# Substitutions in a minibinder against a Phycisphaerae protein

The target is the dATP/dGTP diphosphohydrolase N-terminal domain-containing protein from a Phycisphaerae bacterium.

Target sequence: MRQIMYATKFPELKKEAEDFCRGYFNQFEENIKTWPNEDGYHHRIAAALNACSFLREIAKRSGNTSLEQEYARKMTLYQNRRHLLLKRKRW

Starting binder sequence: MREEIRRLEEEAERLEKEMEALMRIVRRKVLAALDAMEENAGLSEEERAAIDERIAAQVRRYSREAERYQRRFNRVLARLRRLEER

This is the structural model for those sequences.
């Protein structure tokens, strides 16, 4: 309850942090669509996981449970994808 | 052509690492600000608004730097796509 109140009291900081991360993550998702061959670029998935983690934290501190859950699902998706890519790289 | 692809992949990785470093800085500043504001609940409304705008302005400057890196990164990826499709 108090964390939600504090998060809503800093709307400009919240907006800029979300815009920074969302811009980064949206670009990553466009790159995956445009460039479906991810076998050689496992760092891109790692960067996407970092962005998702930060967006999830911002959503949590803002009290936006729906958005927090959305980024948690995306984290799981890209964690699984990264795991599969690293298994192929071990050979 | 094969060496050109390798050089472009290396540049893409370098640019990605630079953007990751910037992400870590922004994350650290934002989370530290939120934690500090929670701990200092006695701030006046004016003080809170001033801190909010001050840190937001810093993040905006980092966003402009990230846009420059992203544009360069996008150019490298576009060239890689053309070479790999041929």
């Amino acid at each position: 309850m108090r964390q939600i109140m504090y998060a809503t009291k800093f709307p400009e900081l919240k907006k800029e942090a979300e815009d920074f991360c969302r811009g980064y993550f949206n670009q990553f998702e466009e790159n995956i669509k445009t460039w479906p061959n991810e076998d050689g670029y496992h760092h891109r998935i790692a960067a996407a996981l970092n962005a998702c983690s930060f967006l999830r934290e911002i959503a949590k501190r803002s009290g936006n449970t729906s958005l927090e859950q959305e980024y948690a699902r995306k984290m799981t998706l890209y964690q699984n994808r990264r795991h599969l890519l690293l298994k192929r790289k071990r050979w | 052509m094969r060496e050109e692809i390798r050089r472009l992949e290396e540049e893409a990785e370098r640019l990605e690492k630079e953007m990751e470093a910037l992400m870590r800085i922004v994350r650290r500043k934002v989370l530290a600000a939120l934690d500090a504001m929670e701990e200092n609940a006695g701030l006046s409304e004016e003080e809170r608004a001033a801190i909010d705008e001050r840190i937001a302005a810093q993040v905006r400057r980092y966003s402009r730097e990230a846009e420059r890196y992203q544009r360069r990164f996008n150019r490298v990826l576009a060239r890689l796509r053309r070479l790999e499709e041929r």

All structures and outcomes here are computed predictions, not laboratory measurements.

1. Arg48Lys/Arg60Asp alters the binder's second helix, where Arg48 lies against target Lys9 and Phe10, and Arg60 forms a salt bridge with target Glu16. The candidate ranks far worse than the starting design, which remains the incumbent. The model cannot place it reliably. An acid facing target Glu16 may turn attraction into repulsion, though either substitution could contribute.

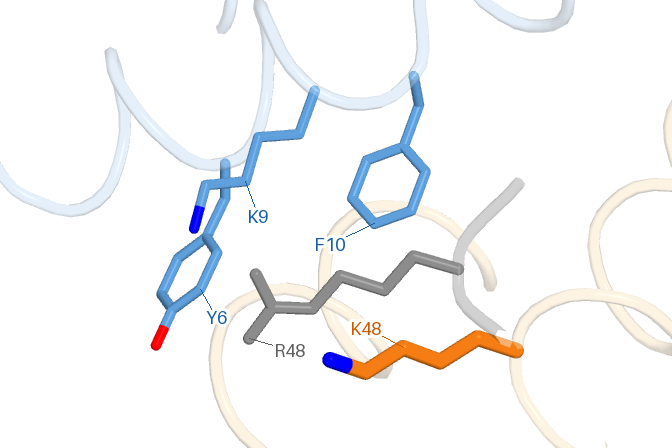
Arg48Lys overlaid on the earlier pose near target Tyr6, Lys9 and Phe10, with the old side chain gray, the new one orange and target residues blue. These views use one predicted model apiece and draw its polar contacts as dashes; the text counts only contacts that most of the models share.

2. In Arg27Phe/Ala66Phe, the first-helix arginine being replaced hydrogen-bonds to target Ser53 and touches Phe54, while the second-helix alanine touches target Phe20. The candidate ranks better and becomes the incumbent. Binder Phe27 stays against target Phe54, and binder Phe66 spreads over target Phe20, Gly23 and Tyr24. The rings probably suit this aromatic surface, where the glycine leaves room, but their separate contributions are unknown.

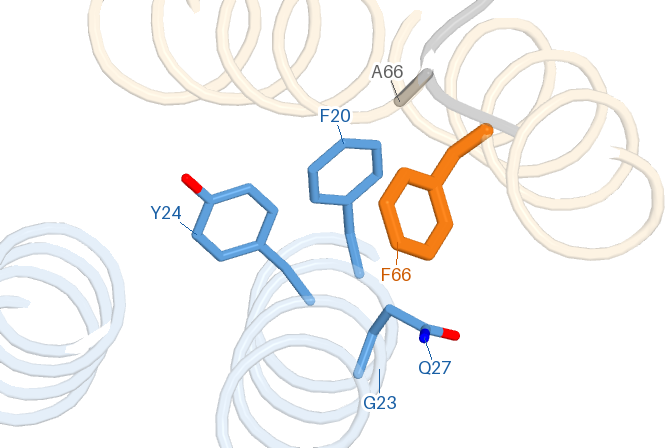
Ala66Phe beside target Phe20, Gly23, Tyr24 and Gln27.

3. Leu31Arg/Val59Asn replaces a first-helix leucine that grazes target Glu57 and Arg61 and a second-helix valine resting on target Glu16. By the model, this candidate is far less likely to bind. No dependable complex emerges. Repulsion from target Arg61, or asparagine's weak preference for helices, could be responsible.

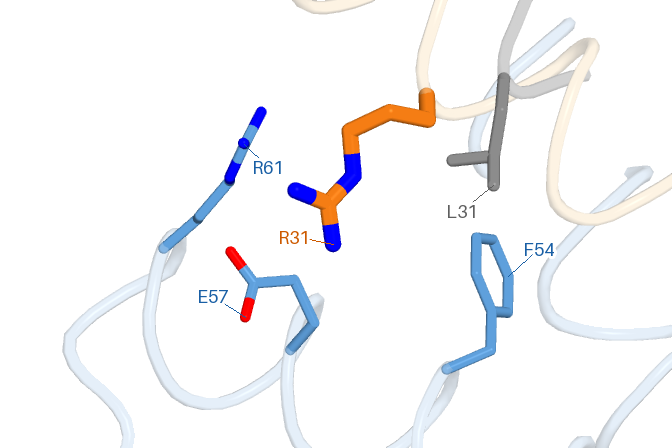
Leu31Arg near target Phe54, Glu57 and Arg61.

4. Arg48Tyr/Val59Tyr puts rings where the arginine brushes target Lys9 and Phe10 and the valine meets target Glu16. It scores below the incumbent. Binder Tyr48 settles against target Lys9 and Phe10, and binder Tyr59 reaches target Leu13, Glu16 and Ala17, while binder Leu34 leaves target Phe10. These mostly added contacts do not explain the decline.

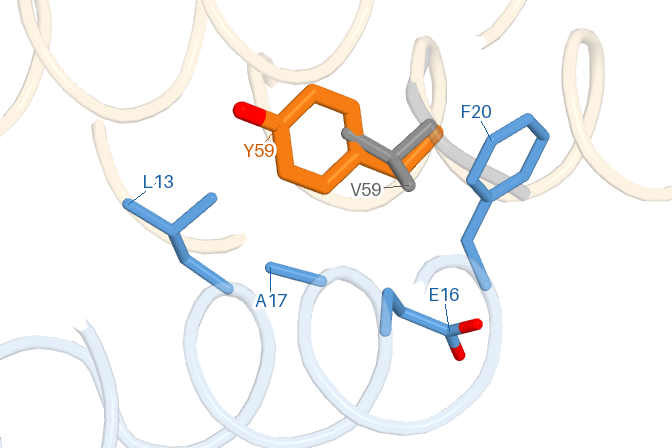
Val59Tyr with target Leu13, Glu16, Ala17 and Phe20.

5. Val59Phe/Phe73Tyr changes the same valine beside target Glu16, along with a second-helix phenylalanine lying on target Gln27, Asn31 and Trp35. The pair ranks far worse. Binder Phe59 adds target Ala17, but binder Tyr73 trades the old partners for target Arg44, and binder Glu16 loses its hydrogen bond to target Asn31. The added hydroxyl or the bulk at 59 may shift how the helices sit.

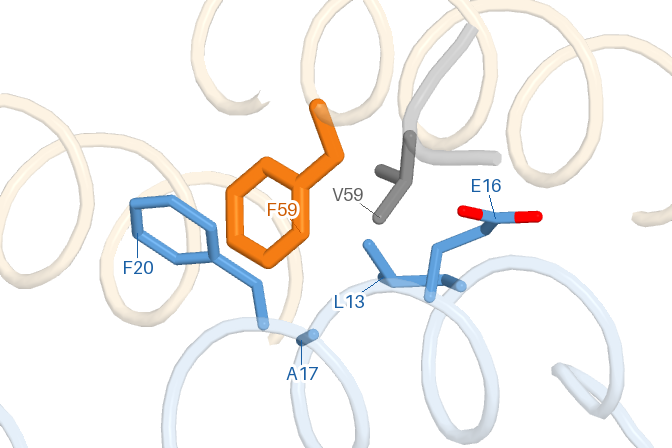
Val59Phe with target Leu13, Glu16, Ala17 and Phe20.

6. Glu16Val/Met37Leu affects the first helix. Binder Glu16 touches target Phe28 and Trp35, hydrogen-bonds to Asn31 and pairs with Arg44; binder Met37 touches target Phe10. The model rates the candidate less likely to bind. Leu37 preserves the methionine's contact, whereas Val16 retains only target Phe28, so the missing polar bonds are the likelier cause.

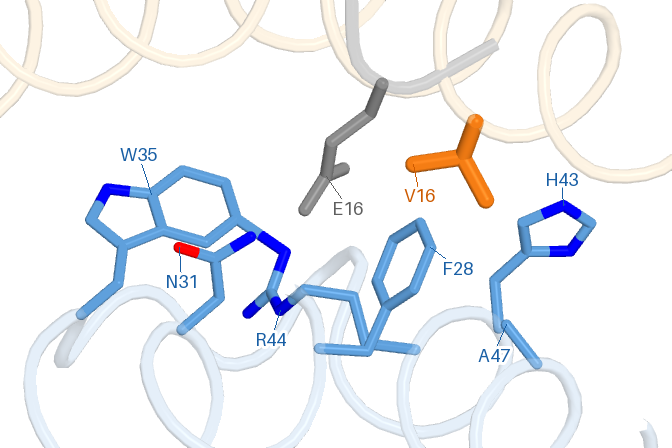
Glu16Val among target Phe28, Asn31, Trp35 and Arg44.

7. Met23Arg/Arg81Tyr exchanges a first-helix methionine nestled among target Phe20, Tyr24 and Ala51, and a second-helix arginine that skims target Thr34. It scores far below the incumbent, and its placement is uncertain. Forcing a charge into the methionine's hydrophobic surroundings is a plausible cause, though this pair does not isolate it.

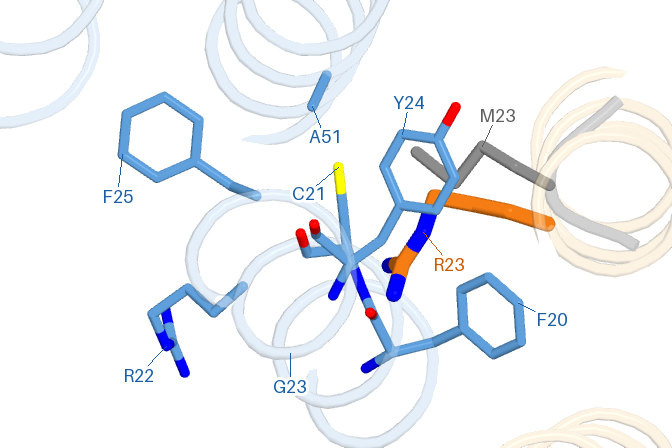
Met23Arg overlaid on the earlier pose, with target Phe20, Cys21, Tyr24 and Ala51.

8. Glu16Thr changes only the binder glutamate that bonds to target Asn31 and Arg44. The candidate ranks worse. Threonine touches just target Phe28, and nearby binder Met19 and Glu20 lose target Gln27 and Tyr24, respectively. Like valine, it probably lacks the reach and charge to stand in for glutamate.

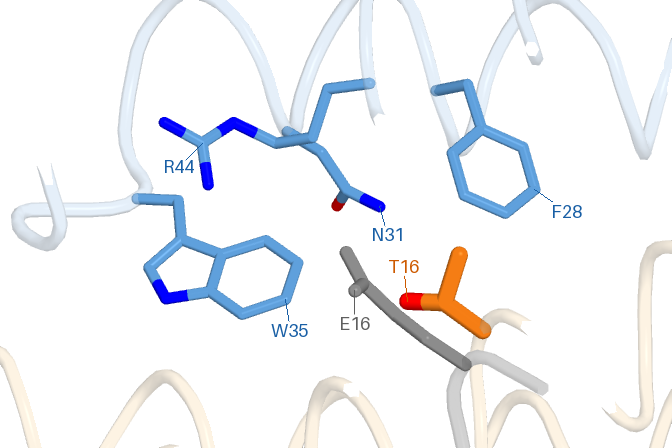
Glu16Thr among target Phe28, Asn31, Trp35 and Arg44.

9. Met19Val/Arg60Glu shortens a first-helix residue touching target Gln27 and reverses the charge paired with target Glu16. Binding is far less likely, by the model, which finds no convincing arrangement. As with aspartate at 60, repulsion between acids is a reasonable inference, although both candidates carry a second substitution.

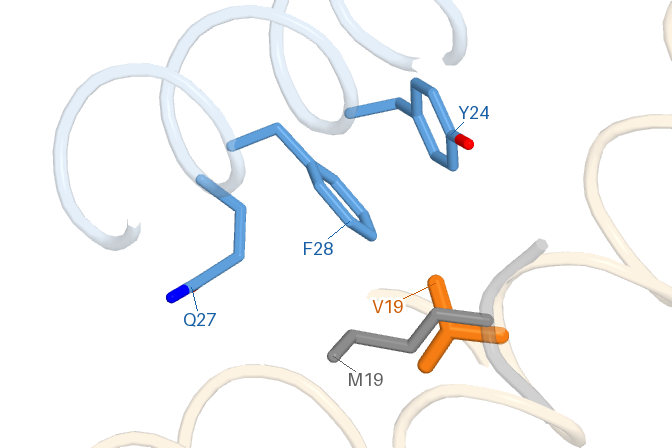
Met19Val overlaid on the earlier pose, with target Tyr24, Gln27 and Phe28.

10. Glu20Ile/Asp52Glu replaces an acid in each helix. Binder Glu20 touches target Tyr24 and Phe28 and hydrogen-bonds to His43; binder Asp52 hydrogen-bonds to the backbone of target Glu12 and Leu13. The candidate scores above the incumbent, and both substitutions carry forward. Ile20 lies against target Phe28 and Ala47, while Glu52 keeps the backbone bonds and rests on target Phe10 and Leu13. The gain may come from a better hydrophobic match at 20, a longer acid capping the start of the target helix, or both.

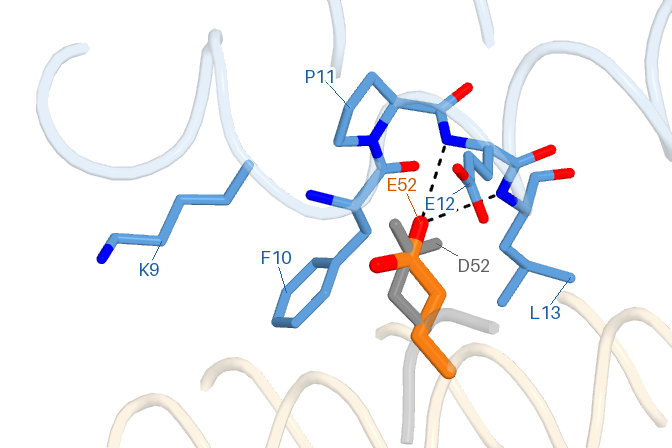
Asp52Glu beside target Phe10, Pro11, Glu12 and Leu13.

11. Leu31Ile moves the branch point of a side chain that now touches target Phe54. It ranks better and becomes the incumbent. Ile31 keeps that partner, and binder Met23 gains it too, although binder Phe27 and Leu34 shed some contacts. A subtly better fit around the target ring is possible, but the contacts give no clear explanation.

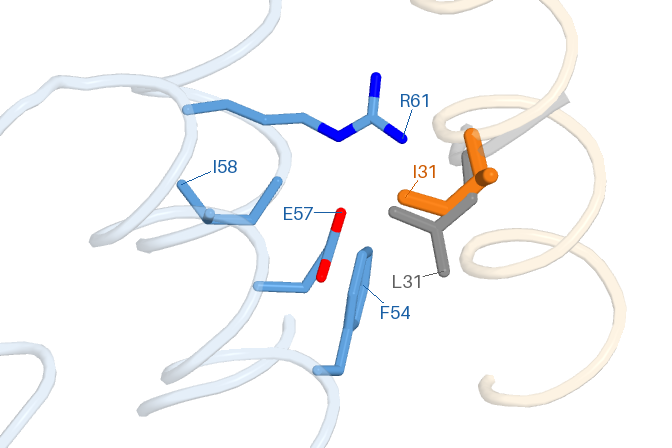
Leu31Ile near target Phe54, Glu57, Ile58 and Arg61.

12. Gln70Asn shortens a second-helix amide that hydrogen-bonds to target Gln27. The candidate scores far below the incumbent and cannot be positioned with confidence. Because the amide is retained, the likely problem is reach: asparagine may be too short to make the same bond.

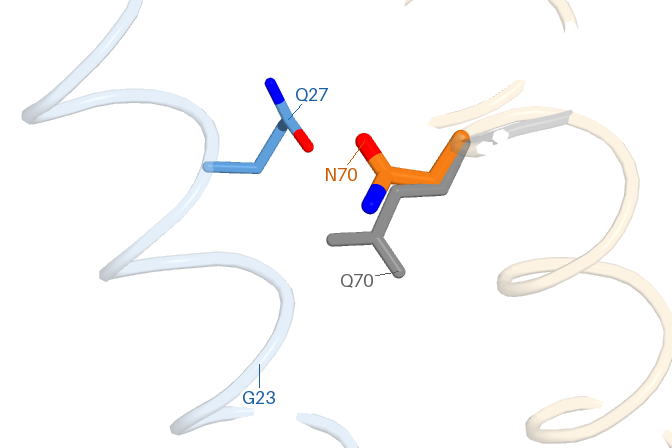
Gln70Asn overlaid on the earlier pose, with target Gly23 and Gln27.

13. Arg48Asp/Phe66Val replaces the arginine against target Phe10 and the ring covering target Phe20, Gly23 and Tyr24. It ranks far worse, leaving no trustworthy structure to inspect. Valine probably cannot cover the same patch, though aspartate at 48 may share the blame.

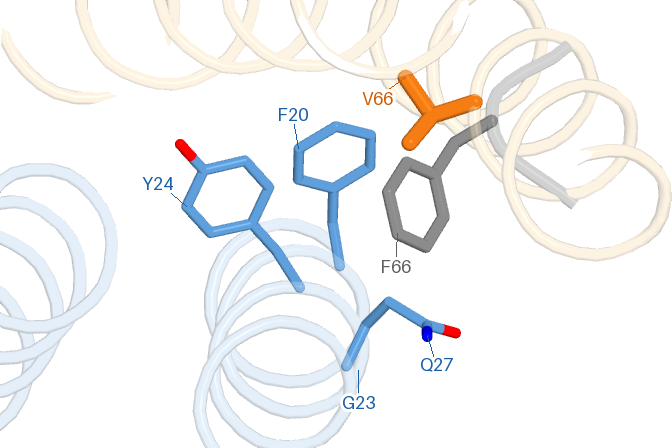
Phe66Val overlaid on the earlier pose, with target Phe20, Gly23 and Tyr24.

14. Ser63Gly removes a second-helix side chain in marginal contact with target Phe20. The candidate is less likely to bind, by the model. Glycine only skirts target Phe20 and Tyr24, and contacts lapse elsewhere, including binder Val30 with target Phe54. Its flexibility may loosen the helix.

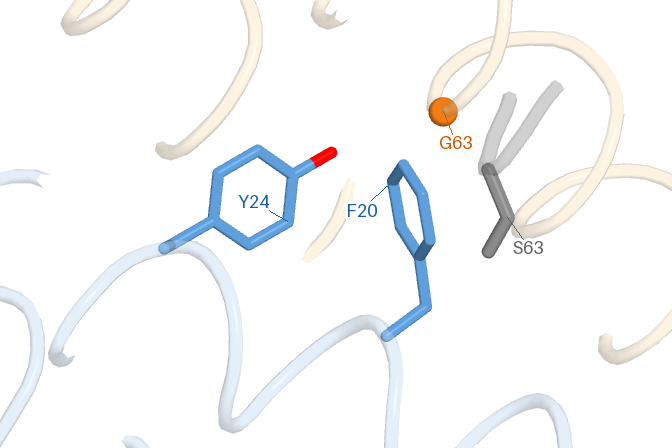
Ser63Gly near target Phe20 and Tyr24.

15. Glu16Gln keeps the length but removes the charge of the binder residue bonded to target Asn31 and Arg44. It ranks far worse. Glutamine makes neither bond and touches only target Phe28. Taken with valine and threonine, this suggests that the carboxylate itself matters.

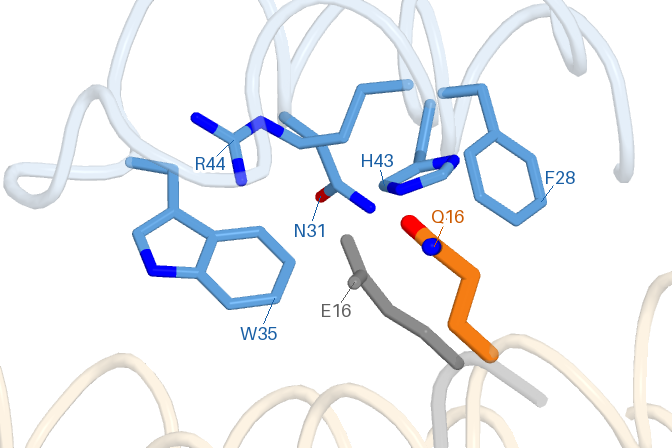
Glu16Gln among target Phe28, Asn31, Trp35 and Arg44.

16. Asn40Asp/Ala78Thr changes a loop residue and a second-helix residue, neither in consistent contact with the target. The candidate scores about level with the incumbent and is not kept. The new side chains also lack lasting partners, which probably explains the tolerance.

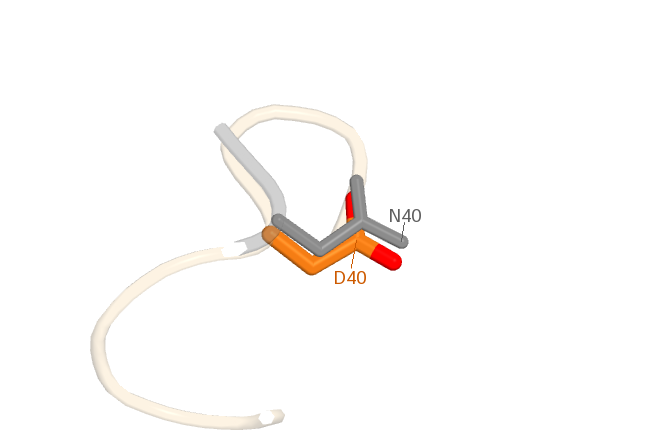
Asn40Asp, with no target residue near enough to draw.

17. Met37Leu/Gln70Asn alters the binder residues that touch target Phe10 and hydrogen-bond to target Gln27, respectively. The model finds it far less likely to bind. Leu37 holds its contact, but Asn70 meets target Tyr24 instead of Gln27, and binder Glu16 loses target Phe28, Asn31 and Trp35. Given candidate 12, Gln70Asn alone could account for the drop.

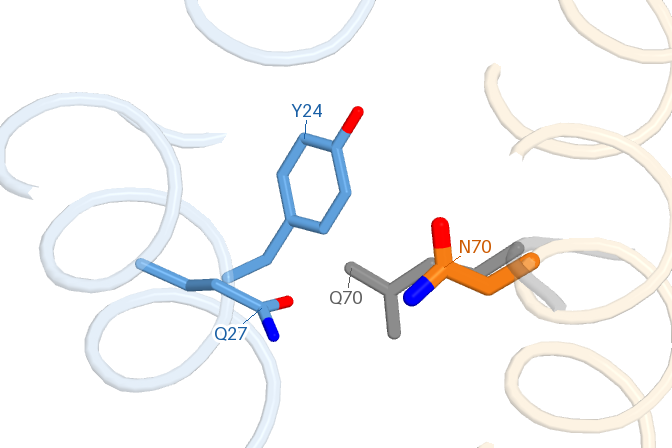
Gln70Asn near target Tyr24 and Gln27, with the old binder overlaid on the new pose.

18. Ala56Ile/Leu77Met changes two second-helix residues, the alanine against target Glu12 and Leu13 and the leucine against target Trp35. It ranks about the same, so the incumbent stays. Ile56 adds target Glu16 and Met77 keeps target Trp35, while binder Glu52 loses its bond to the backbone of target Glu12. Gains and losses may cancel.

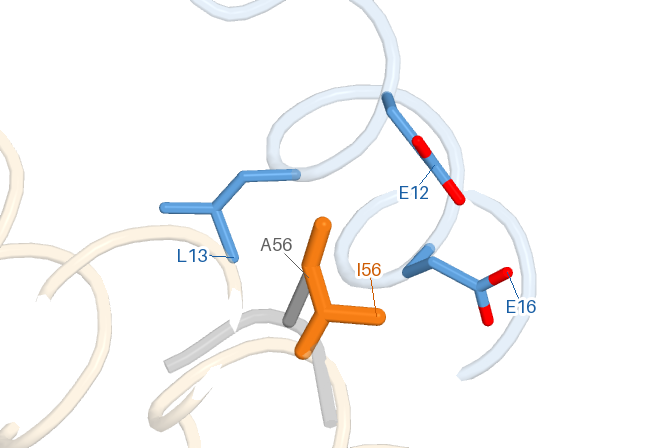
Ala56Ile beside target Glu12, Leu13 and Glu16.

The best design overall is candidate 11, which carries Glu20Ile/Arg27Phe/Leu31Ile/Asp52Glu/Ala66Phe. It ranks far better than the start, and its interface is confidently predicted.

Final sequence: MREEIRRLEEEAERLEKEMIALMRIVFRKVIAALDAMEENAGLSEEERAAIEERIAAQVRRYSREFERYQRRFNRVLARLRRLEER

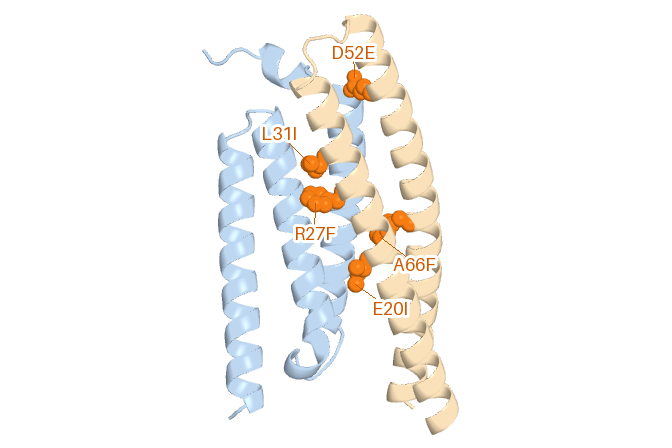
The final complex, with the target pale blue, the binder pale orange and side chains that differ from the start as orange spheres.

The predictions favor a hydrophobic binder face along the target's aromatic residues: Ile20 on target Tyr24 and Phe28, Met23 among target Phe20, Tyr24 and Phe54, and Phe27, Val30 and Ile31 around target Phe54. From the second helix, Phe66 covers target Phe20, Gly23 and Tyr24, and Phe73 meets target Trp35. Among the retained substitutions, only isoleucine at 31 has its benefit shown alone.

They also favor polar side chains of particular length and charge. The clearest cases are glutamate at binder 16, for target Asn31 and Arg44, and glutamine at binder 70, for target Gln27. Paired substitutions are consistent with glutamate at 52 for the backbone of target Glu12 and Leu13, and arginine at 60 for target Glu12 and Glu16.

In the binder, the predictions argue against neutral residues at 16, asparagine at 70 and glycine at 63. With less certainty, since these come only in pairs, they disfavor acids at 60, arginine at 23 or 31, valine at 19 or 66, tyrosine at 73, and replacing Arg48 or Val59, even when the replacement adds contacts.